Interviewer: What is the target, and where does the binder sit?

Designer: It is an alpha/beta hydrolase family protein from Microbacterium. The binder, a nanobody, lies along a strand near the start of the target chain and reaches a neighbouring helix. All structures and outcomes here are computed predictions, untested by experiment.

Interviewer: The target sequence is: MDAERTQLSFRIFGTPGAERLVVLVGAGDTSTVDPSAVVTAARDIRILAVALTGAAIDDPGTFGSQTPAEQTATALADLVREQLGLDASDEDPRTAGILAYRAAGDVALRATKELGEVVDRLALVAVPLPEGPLDRDDLGGLIEGVTANTLIMNGRRDGEAGADAASWYRDHIASAHVEIVPQDDPLSLTDVWDRVLSHVAPGTERSPSSDAS

The starting nanobody is: QVQLQESGGGTVQPGGSLKLSCSAAPETPLSRYDMGWFRQAPGQEREFVAGIVSYNDKTYYADSVKGRFTISRDNAMNAVYLQMNSVKAEDTAVYYCAAREEHYSSWKPENFDYWGQGTQVTVSS

Structure prediction before any mutation:
């Protein structure tokens, strides 16, 4: 049943009870592992790590019907609202940062658009272009409405998520900027975790970066 | 392996109250698990009743029991409770305690890894 297949599995790590919610959207088991526990622990944040299924990423769905990616994005938006407590009080101006890794970009972007101003910060890390021109037109039109302050991080030599992909997303998202990482290997979250958190969770460092100890 | 023991089942009159308990051995701290109560009446599928998540103790209820039942957790006793108030005939069922290691955005039986044996609750005059 499609409704039963749109439920999400997730992990929570970081600081219990922290006000800042960071949503990590990735594919498979790697999305449920803290990219760096040491870096995460330096901030007062909760990380909601959501692992997308292969169907949410690869299944085009049935012609004329909502795709698995669209269904999953709605479920993700609902989960984020619940985790922020927005159902109980519409007077609470709580926001979240979302980051998307590689193949999770499509779902995460759709959820970000649906959430609107609830998502104040977005990071796209090694997110490739949609595969075909029709898919690019569809996603491109949708994400022009994304208002989140967006960081796009791609590796210089990433064939699928290189400079062209970064430029495409920047051109379609109003408040976006690009950082090209000069690595030869595919970009991993571990490599950039501090920079990503500094964008999606600004002002959350627990202790000053200080050599006065 | 989590082994769950329910207790507190029995017969209760309509409008009455009953408290169910679910416990585990101390080496299995239930505070680390999302915990749920489910129930199954004869000829029916197992249905969600109440749940409590491990990361902030937020509680969730099926619409049919909201306002009447309360789930709670006591970490010192390593136990989870279901306080059943204002019971109705349709609350008659076998009640199961369940635990899950992963979090899910829904409360479906398939999302739970460990189950108790169940305790019968019978609402009759």
């Amino acid at each position: 049943m499609d409704a039963e297949r749109t439920q999400l599995s997730f992990r929570i790590f970081g600081t219990p009870g922290a006000e800042r919610l960071v949503v990590l959207v990735g594919a498979g088991d790697t999305s449920t592992v803290d990219p760096s526990a040491v870096v995460t622990a330096a901030r007062d944040i909760r990380i909601l790590a959501v692992a997308l299924t292969g169907a949410a990423i690869d299944d085009p769905g049935t012609f004329g019907s909502q795709t698995p990616a669209e269904q999953t994005a709605t479920a993700l938006a609902d989960l984020v609202r619940e985790q922020l407590g927005l159902d109980a009080s519409d007077e609470d101006p709580r926001t979240a940062g979302i980051l998307a890794y590689r193949a999770a970009g499509d779902v995460a972007l759709r959820a970000t658009k649906e959430l609107g101003e609830v998502v104040d910060r977005l990071a796209l890390v090694a997110v490739p272009l949609p595969e075909g021109p029709l898919d690019r037109d569809d996603l491109g039109g949708l994400i022009e409405g994304v208002t989140a302050n967006t960081l796009i991080m791609n590796g210089r030599r990433d064939g699928e998520a290189g400079a062209d992909a970064a430029s495409w997303y920047r051109d379609h998202i109003a408040s976006a900027h690009v950082e090209i990482v000069p690595q030869d290997d595919p970009l991993s979250l571990t490599d950039v975790w501090d920079r990503v958190l500094s964008h999606v969770a600004p002002g959350t460092e627990r202790s000053p970066s200080s050599d006065a100890s | 392996q989590v082994q769950l023991q329910e207790s507190g089942g029995g017969t209760v009159q309509p409008g009455g109250s009953l408290k169910l308990s679910c416990s585990a051995a101390p080496e299995t701290p239930l505070s680390r698990y999302d915990m749920g109560w489910f129930r199954q009446a004869p000829g029916q599928e197992r249905e969600f009743v109440a749940g409590i998540v491990s990361y902030n103790d937020k509680t969730y209820y099926a619409d049919s029991v909201k306002g009447r039942f309360t789930i709670s957790r006591d970490n010192a006793m390593n136990a989870v409770y279901l306080q059943m108030n204002s019971v109705k005939a349709e609350d008659t069922a076998v009640y199961y305690c369940a635990a899950r290691e992963e979090h899910y955005s829904s409360w479906k039986p398939e999302n739970f890894d460990y189950w108790g044996q169940g305790t019968q609750v019978t609402v009759s005059s």

Numbering runs sequentially along each chain, with no antibody scheme. Does changing the nanobody by K108D/N111E make it a weaker binder?

Designer: Yes, it is predicted to be far weaker. In the binder's CDR3 loop, N111 hydrogen-bonds to target Q7, while K108 grazes target A3, R5 and Q7. The variant has no reliable pose, so neither acidic residue can be singled out.

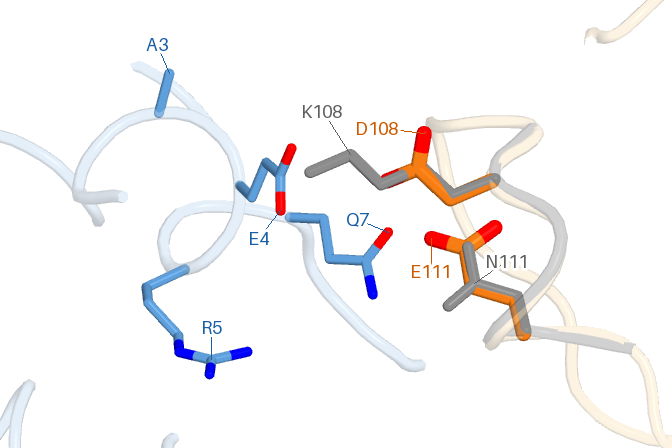
K108D/N111E is overlaid on the parent pose near target A3, R5 and Q7, with old side chains gray, new ones orange and target residues blue. Each close-up shows one of several predicted models, with close polar atoms joined by dashes; the text goes by what most predictions agree on, which may be fewer bonds.

Interviewer: How would you characterise the impact of Y104I/E110L on the bound state?

Designer: The modelled bound state is greatly destabilised, with no trustworthy placement. Binder Y104 rests against target Q7 and S9, whereas E110 has no steady contact. Losing the aromatic ring seems the likelier cause, though the changes come together.

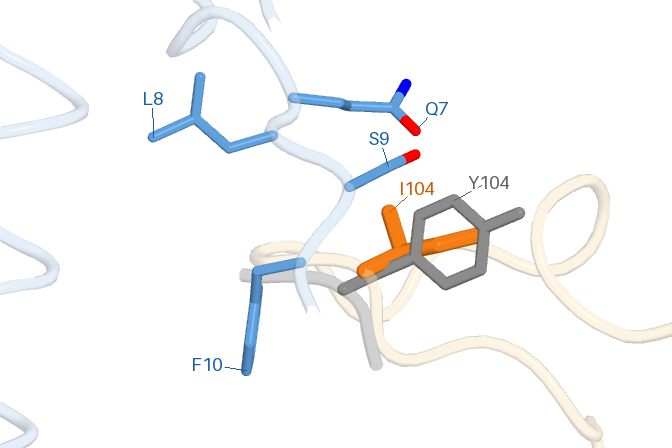
Y104I is shown beside target Q7, L8, S9 and F10.

Interviewer: Does the H103F/Y104N variant bind more tightly than the parent sequence, our best so far?

Designer: No, far less tightly in the prediction. Binder H103 pairs its backbone with target F10 and leans on F10 and R11, next to the binder's Y104. With both replaced, the nanobody finds no convincing position.

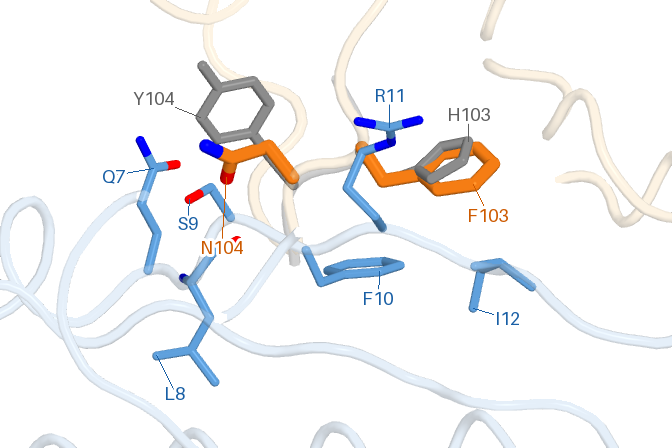
H103F/Y104N is overlaid on the parent pose along target Q7 to I12.

Interviewer: Is it true that Y55F/K108R would leave binding unaffected?

Designer: No, predicted binding drops sharply. Binder Y55, in CDR2, sits against target F10, I12 and Q83 and hydrogen-bonds to Q83. Phenylalanine lacks its hydroxyl, which may matter, but the pose is uncertain and the arginine could contribute.

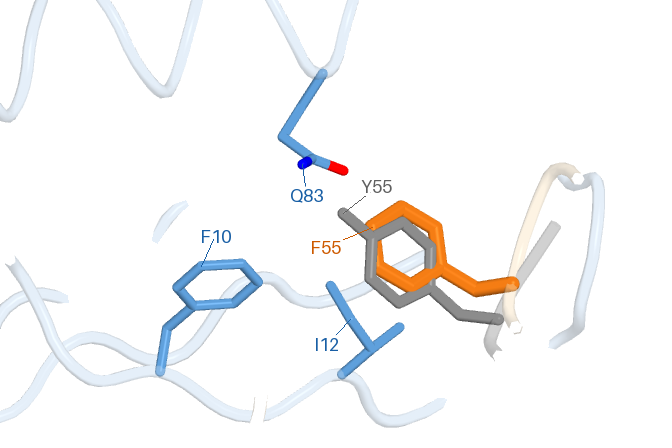
Y55F is shown with target F10, I12 and Q83.

Interviewer: Does the K108L/N111S variant bind less or more avidly than the parent sequence?

Designer: More avidly, as modelled, so it becomes the parent sequence. Serine gives up the hydrogen bond to target Q7, but binder L108 and S106 now nestle against that glutamine. The closer packing may outweigh the lost bond.

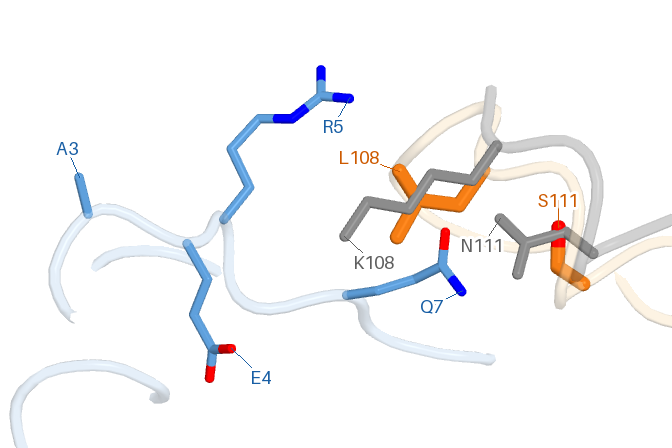
K108L/N111S is shown near target A3, E4, R5 and Q7.

Interviewer: Does adding S105N/S106N make it a weaker binder?

Designer: It is predicted to be stronger, in fact, and both changes carry forward. Binder N105 keeps serine's bonds to the target L8 backbone, adds one to the T6 backbone and meets Q7, though contact with target L79 goes. Binder N106 still bonds to Q7, while L108 loosens from it. Asparagine's longer reach plausibly helps.

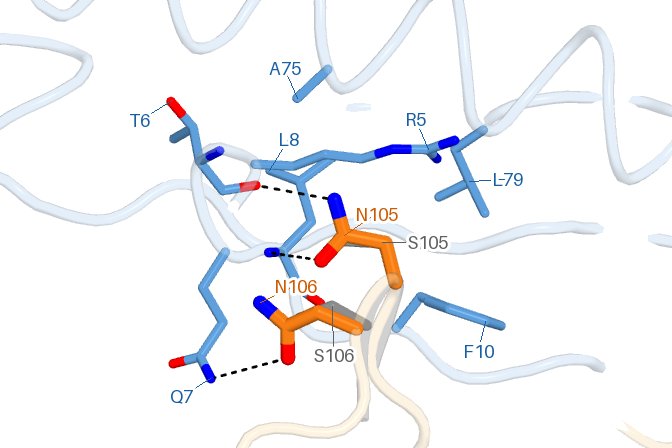
S105N/S106N is shown with target T6, Q7, L8 and L79.

Interviewer: What does H103F alone do to the bound state?

Designer: It severely destabilises the computed complex. Histidine lies against target F10 and pairs with its backbone; phenylalanine yields no dependable pose. An aromatic ring is apparently insufficient, so histidine's polarity or smaller size may matter.

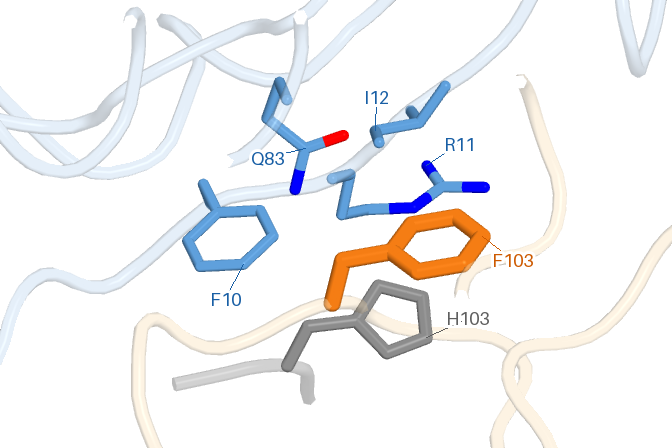
H103F is shown beside target F10, R11, I12 and Q83.

Interviewer: Does N105R/L108K bind more tightly than the parent sequence?

Designer: No, much less tightly by prediction, with no settled placement. Binder L108 only brushes the target, and the starting design accommodates lysine there. That points to arginine, probably too long to reproduce N105's bonds to target T6 and L8.

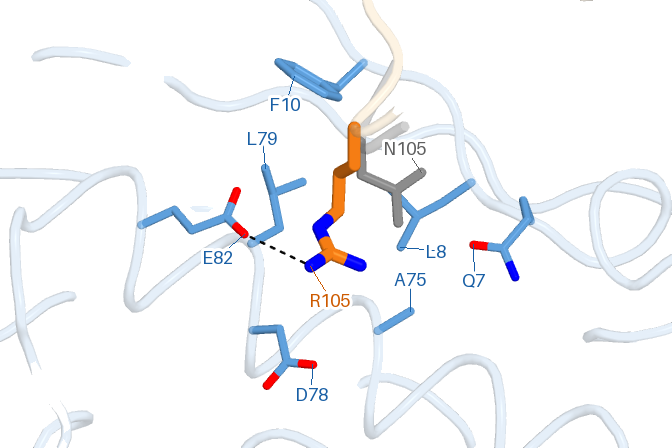
N105R is shown among target Q7, L8, F10, L79 and E82.

Interviewer: Would H103T/N105S leave binding unaffected?

Designer: No, binding is expected to fall steeply. The variant removes the ring against target F10 and the amide reaching target T6. Either loss could count, but the pose is too uncertain to tell.

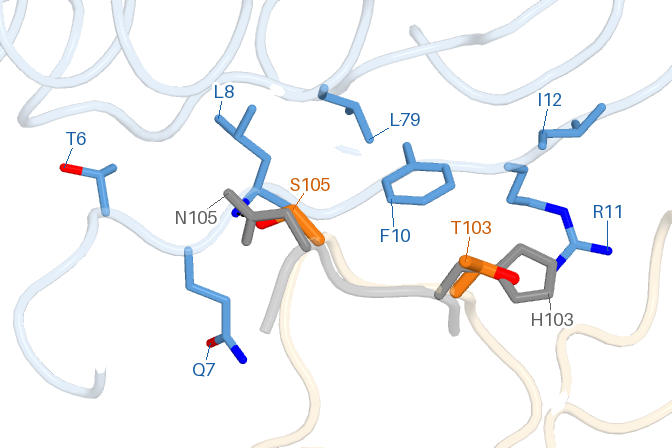
H103T/N105S is shown along target T6, L8, F10 and R11.

Interviewer: Does N105V bind less or more avidly than the parent sequence?

Designer: Far less avidly in the model. Valine keeps the backbone pairing with target L8 and touches L8 and L79, but its side chain cannot hydrogen-bond to the T6 and L8 backbone. Binder N106 picks up a bond to T6, yet its packing on target Q7 disappears, as does binder Y60's on target E82. Hydrophobic contact seems a poor substitute here.

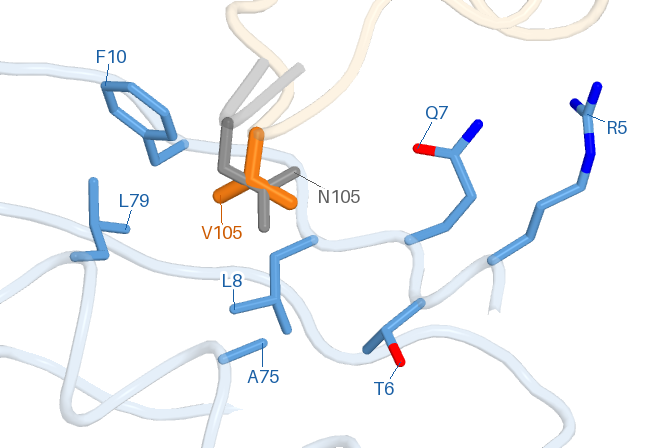
N105V is shown with target T6, Q7, L8 and L79.

Interviewer: Does the reversion S111N weaken the binder?

Designer: No, it strengthens predicted binding and joins the parent sequence. Serine only skims target Q7, whereas asparagine restores the hydrogen bond, although binder N106 no longer presses against Q7. This suggests that the earlier K108L/N111S gain owes more to leucine, though the surrounding loop has since changed.

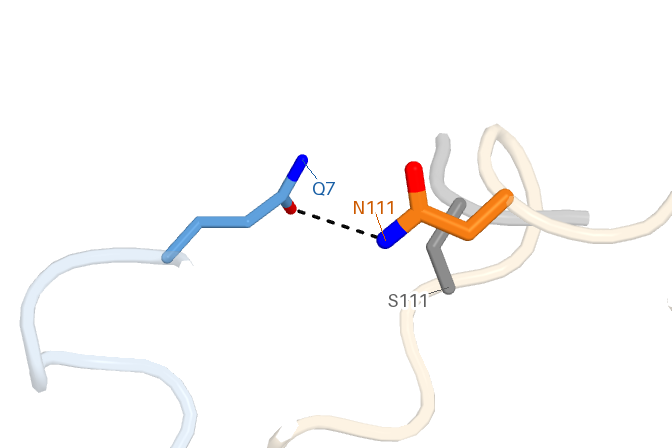
S111N is shown beside target Q7.

Interviewer: How does E102K/Y104L affect the bound state?

Designer: The predicted bound state is strongly destabilised. Binder E102 forms a salt bridge with target R11; lysine pairs with target D29 instead. Leucine retains tyrosine's contacts with target Q7 and S9, while binder Y55 loses its packing against target Q83. Reversing the charge beside R11 is a plausible cost, but the missing ring may be another.

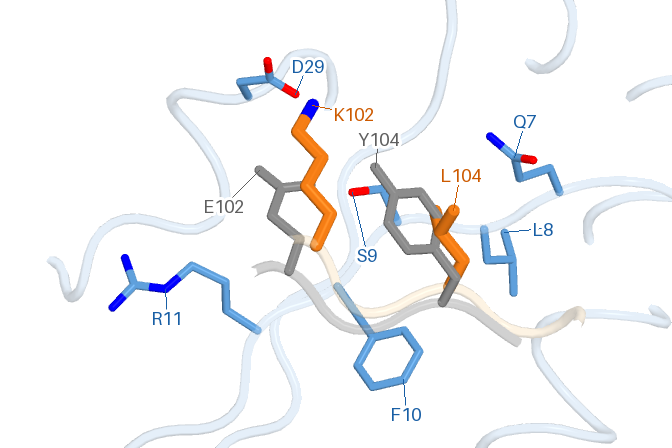
E102K/Y104L is shown with target Q7, S9, R11 and D29.

Interviewer: With binder N111 restored, does N105V bind more tightly than the parent sequence?

Designer: No, again far less tightly, as computed. Valine holds the backbone pairing with target L8 and contacts L8, F10 and L79, but asparagine's side-chain bonds vanish. Target Q7 also loses its hydrogen bonds to binder N106 and N111 and its contact with Y104. N105 may therefore help position the surrounding loop.

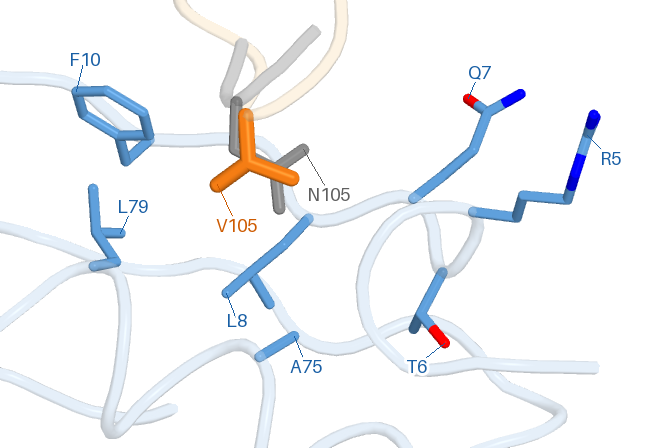
N105V is shown among target T6, Q7, L8, F10 and L79.

Interviewer: Is it true that Y55R would leave binding as it is?

Designer: No, modelled binding drops heavily, and no credible pose emerges. Tyrosine covers the target's hydrophobic F10 and I12 while bonding to Q83. A flexible, charged arginine probably suits that patch poorly.

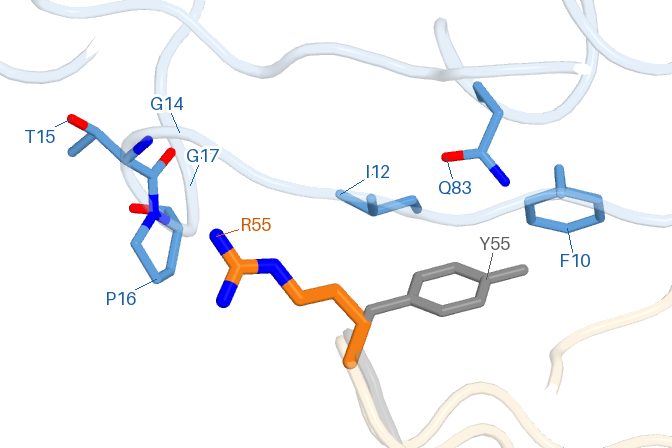
Y55R is overlaid on the parent pose near target F10, I12 and Q83.

Interviewer: Does H103S/Y104W bind less or more avidly than the parent sequence?

Designer: Much less avidly, by prediction. Serine keeps the backbone bond and contact with target F10 but loses R11. Tryptophan keeps target Q7 and S9 and adds L8. These modest shifts do not readily explain so large a drop.

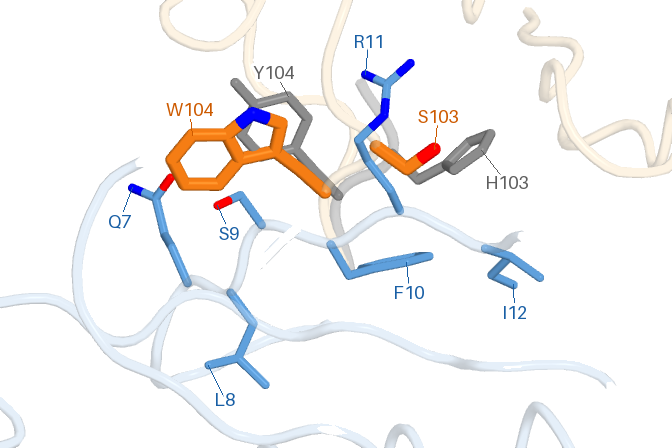
H103S/Y104W is shown along target Q7 to I12.

Interviewer: Does E102Y make this a weaker binder?

Designer: Yes, far weaker in the model. Tyrosine lies against target R11 but cannot form glutamate's salt bridge. Together with the lysine variant, this suggests that the negative charge matters.

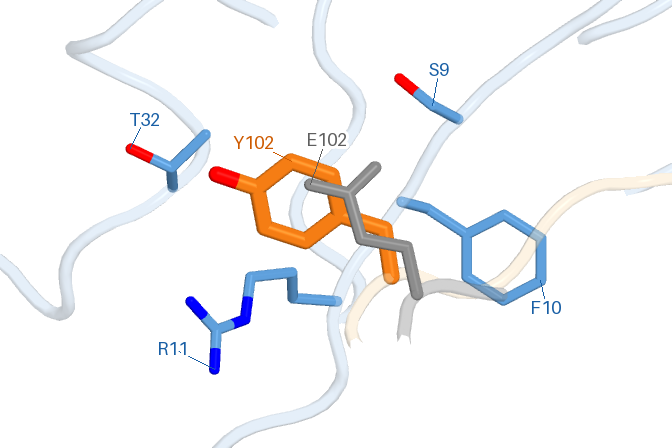
E102Y is shown near target S9, F10, R11 and T32.

Interviewer: How would you describe the effect of H103S/N105S on the bound state?

Designer: It is predicted to be greatly destabilised, leaving the placement unresolved. Serines are probably too short to replace histidine's spread across target F10 and R11 and asparagine's reach to target T6, though their effects cannot be separated.

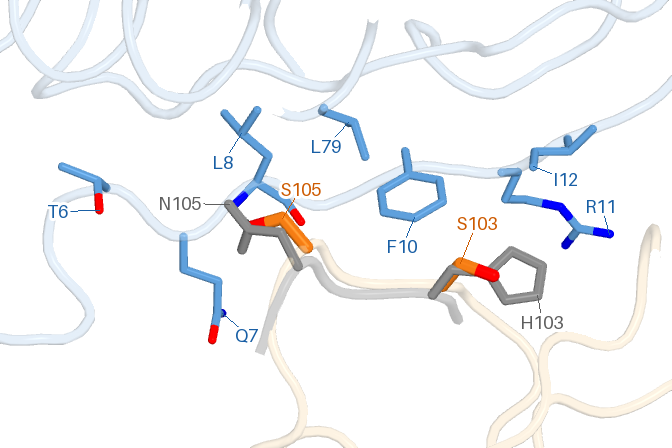
H103S/N105S is shown with target T6, L8, F10 and R11.

Interviewer: Which design is best overall?

Designer: The one carrying S105N/S106N/K108L, with position 111 back at its original asparagine. It is predicted to be far better than the start, with a confidently modelled interface.

Its sequence is: QVQLQESGGGTVQPGGSLKLSCSAAPETPLSRYDMGWFRQAPGQEREFVAGIVSYNDKTYYADSVKGRFTISRDNAMNAVYLQMNSVKAEDTAVYYCAAREEHYNNWLPENFDYWGQGTQVTVSS

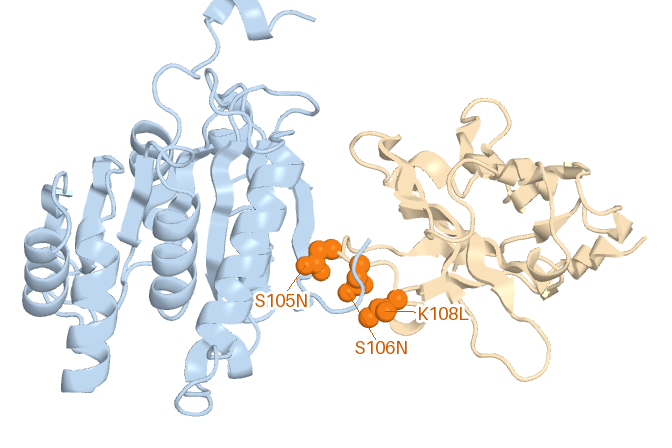
The final complex is shown with the target pale blue, the binder pale orange and the side chains changed by S105N/S106N/K108L as orange spheres.

Interviewer: What does this target want from a binder?

Designer: The predictions favor a CDR3 that pairs backbone to backbone with the target, binder H103 with target F10 and binder N105 with target L8. They favor histidine at 103, tyrosine at 104, and an asparagine at 105 whose amide reaches the target backbone. Binder N106 and N111 offer hydrogen bonds to target Q7, and E102 supplies a negative charge for target R11. Support for binder Y104, N106 and the nearby L108 comes only from paired changes.

In CDR2, they favor Y55, with a ring for target F10 and I12 and a hydrogen bond to Q83. Binder K58 and Y60 meet target E82 through a salt bridge and a hydrogen bond, though neither is varied. They argue against removing the charge at 102, replacing H103 with phenylalanine, putting arginine at 55, or trading N105's hydrogen bonds for hydrophobic contact.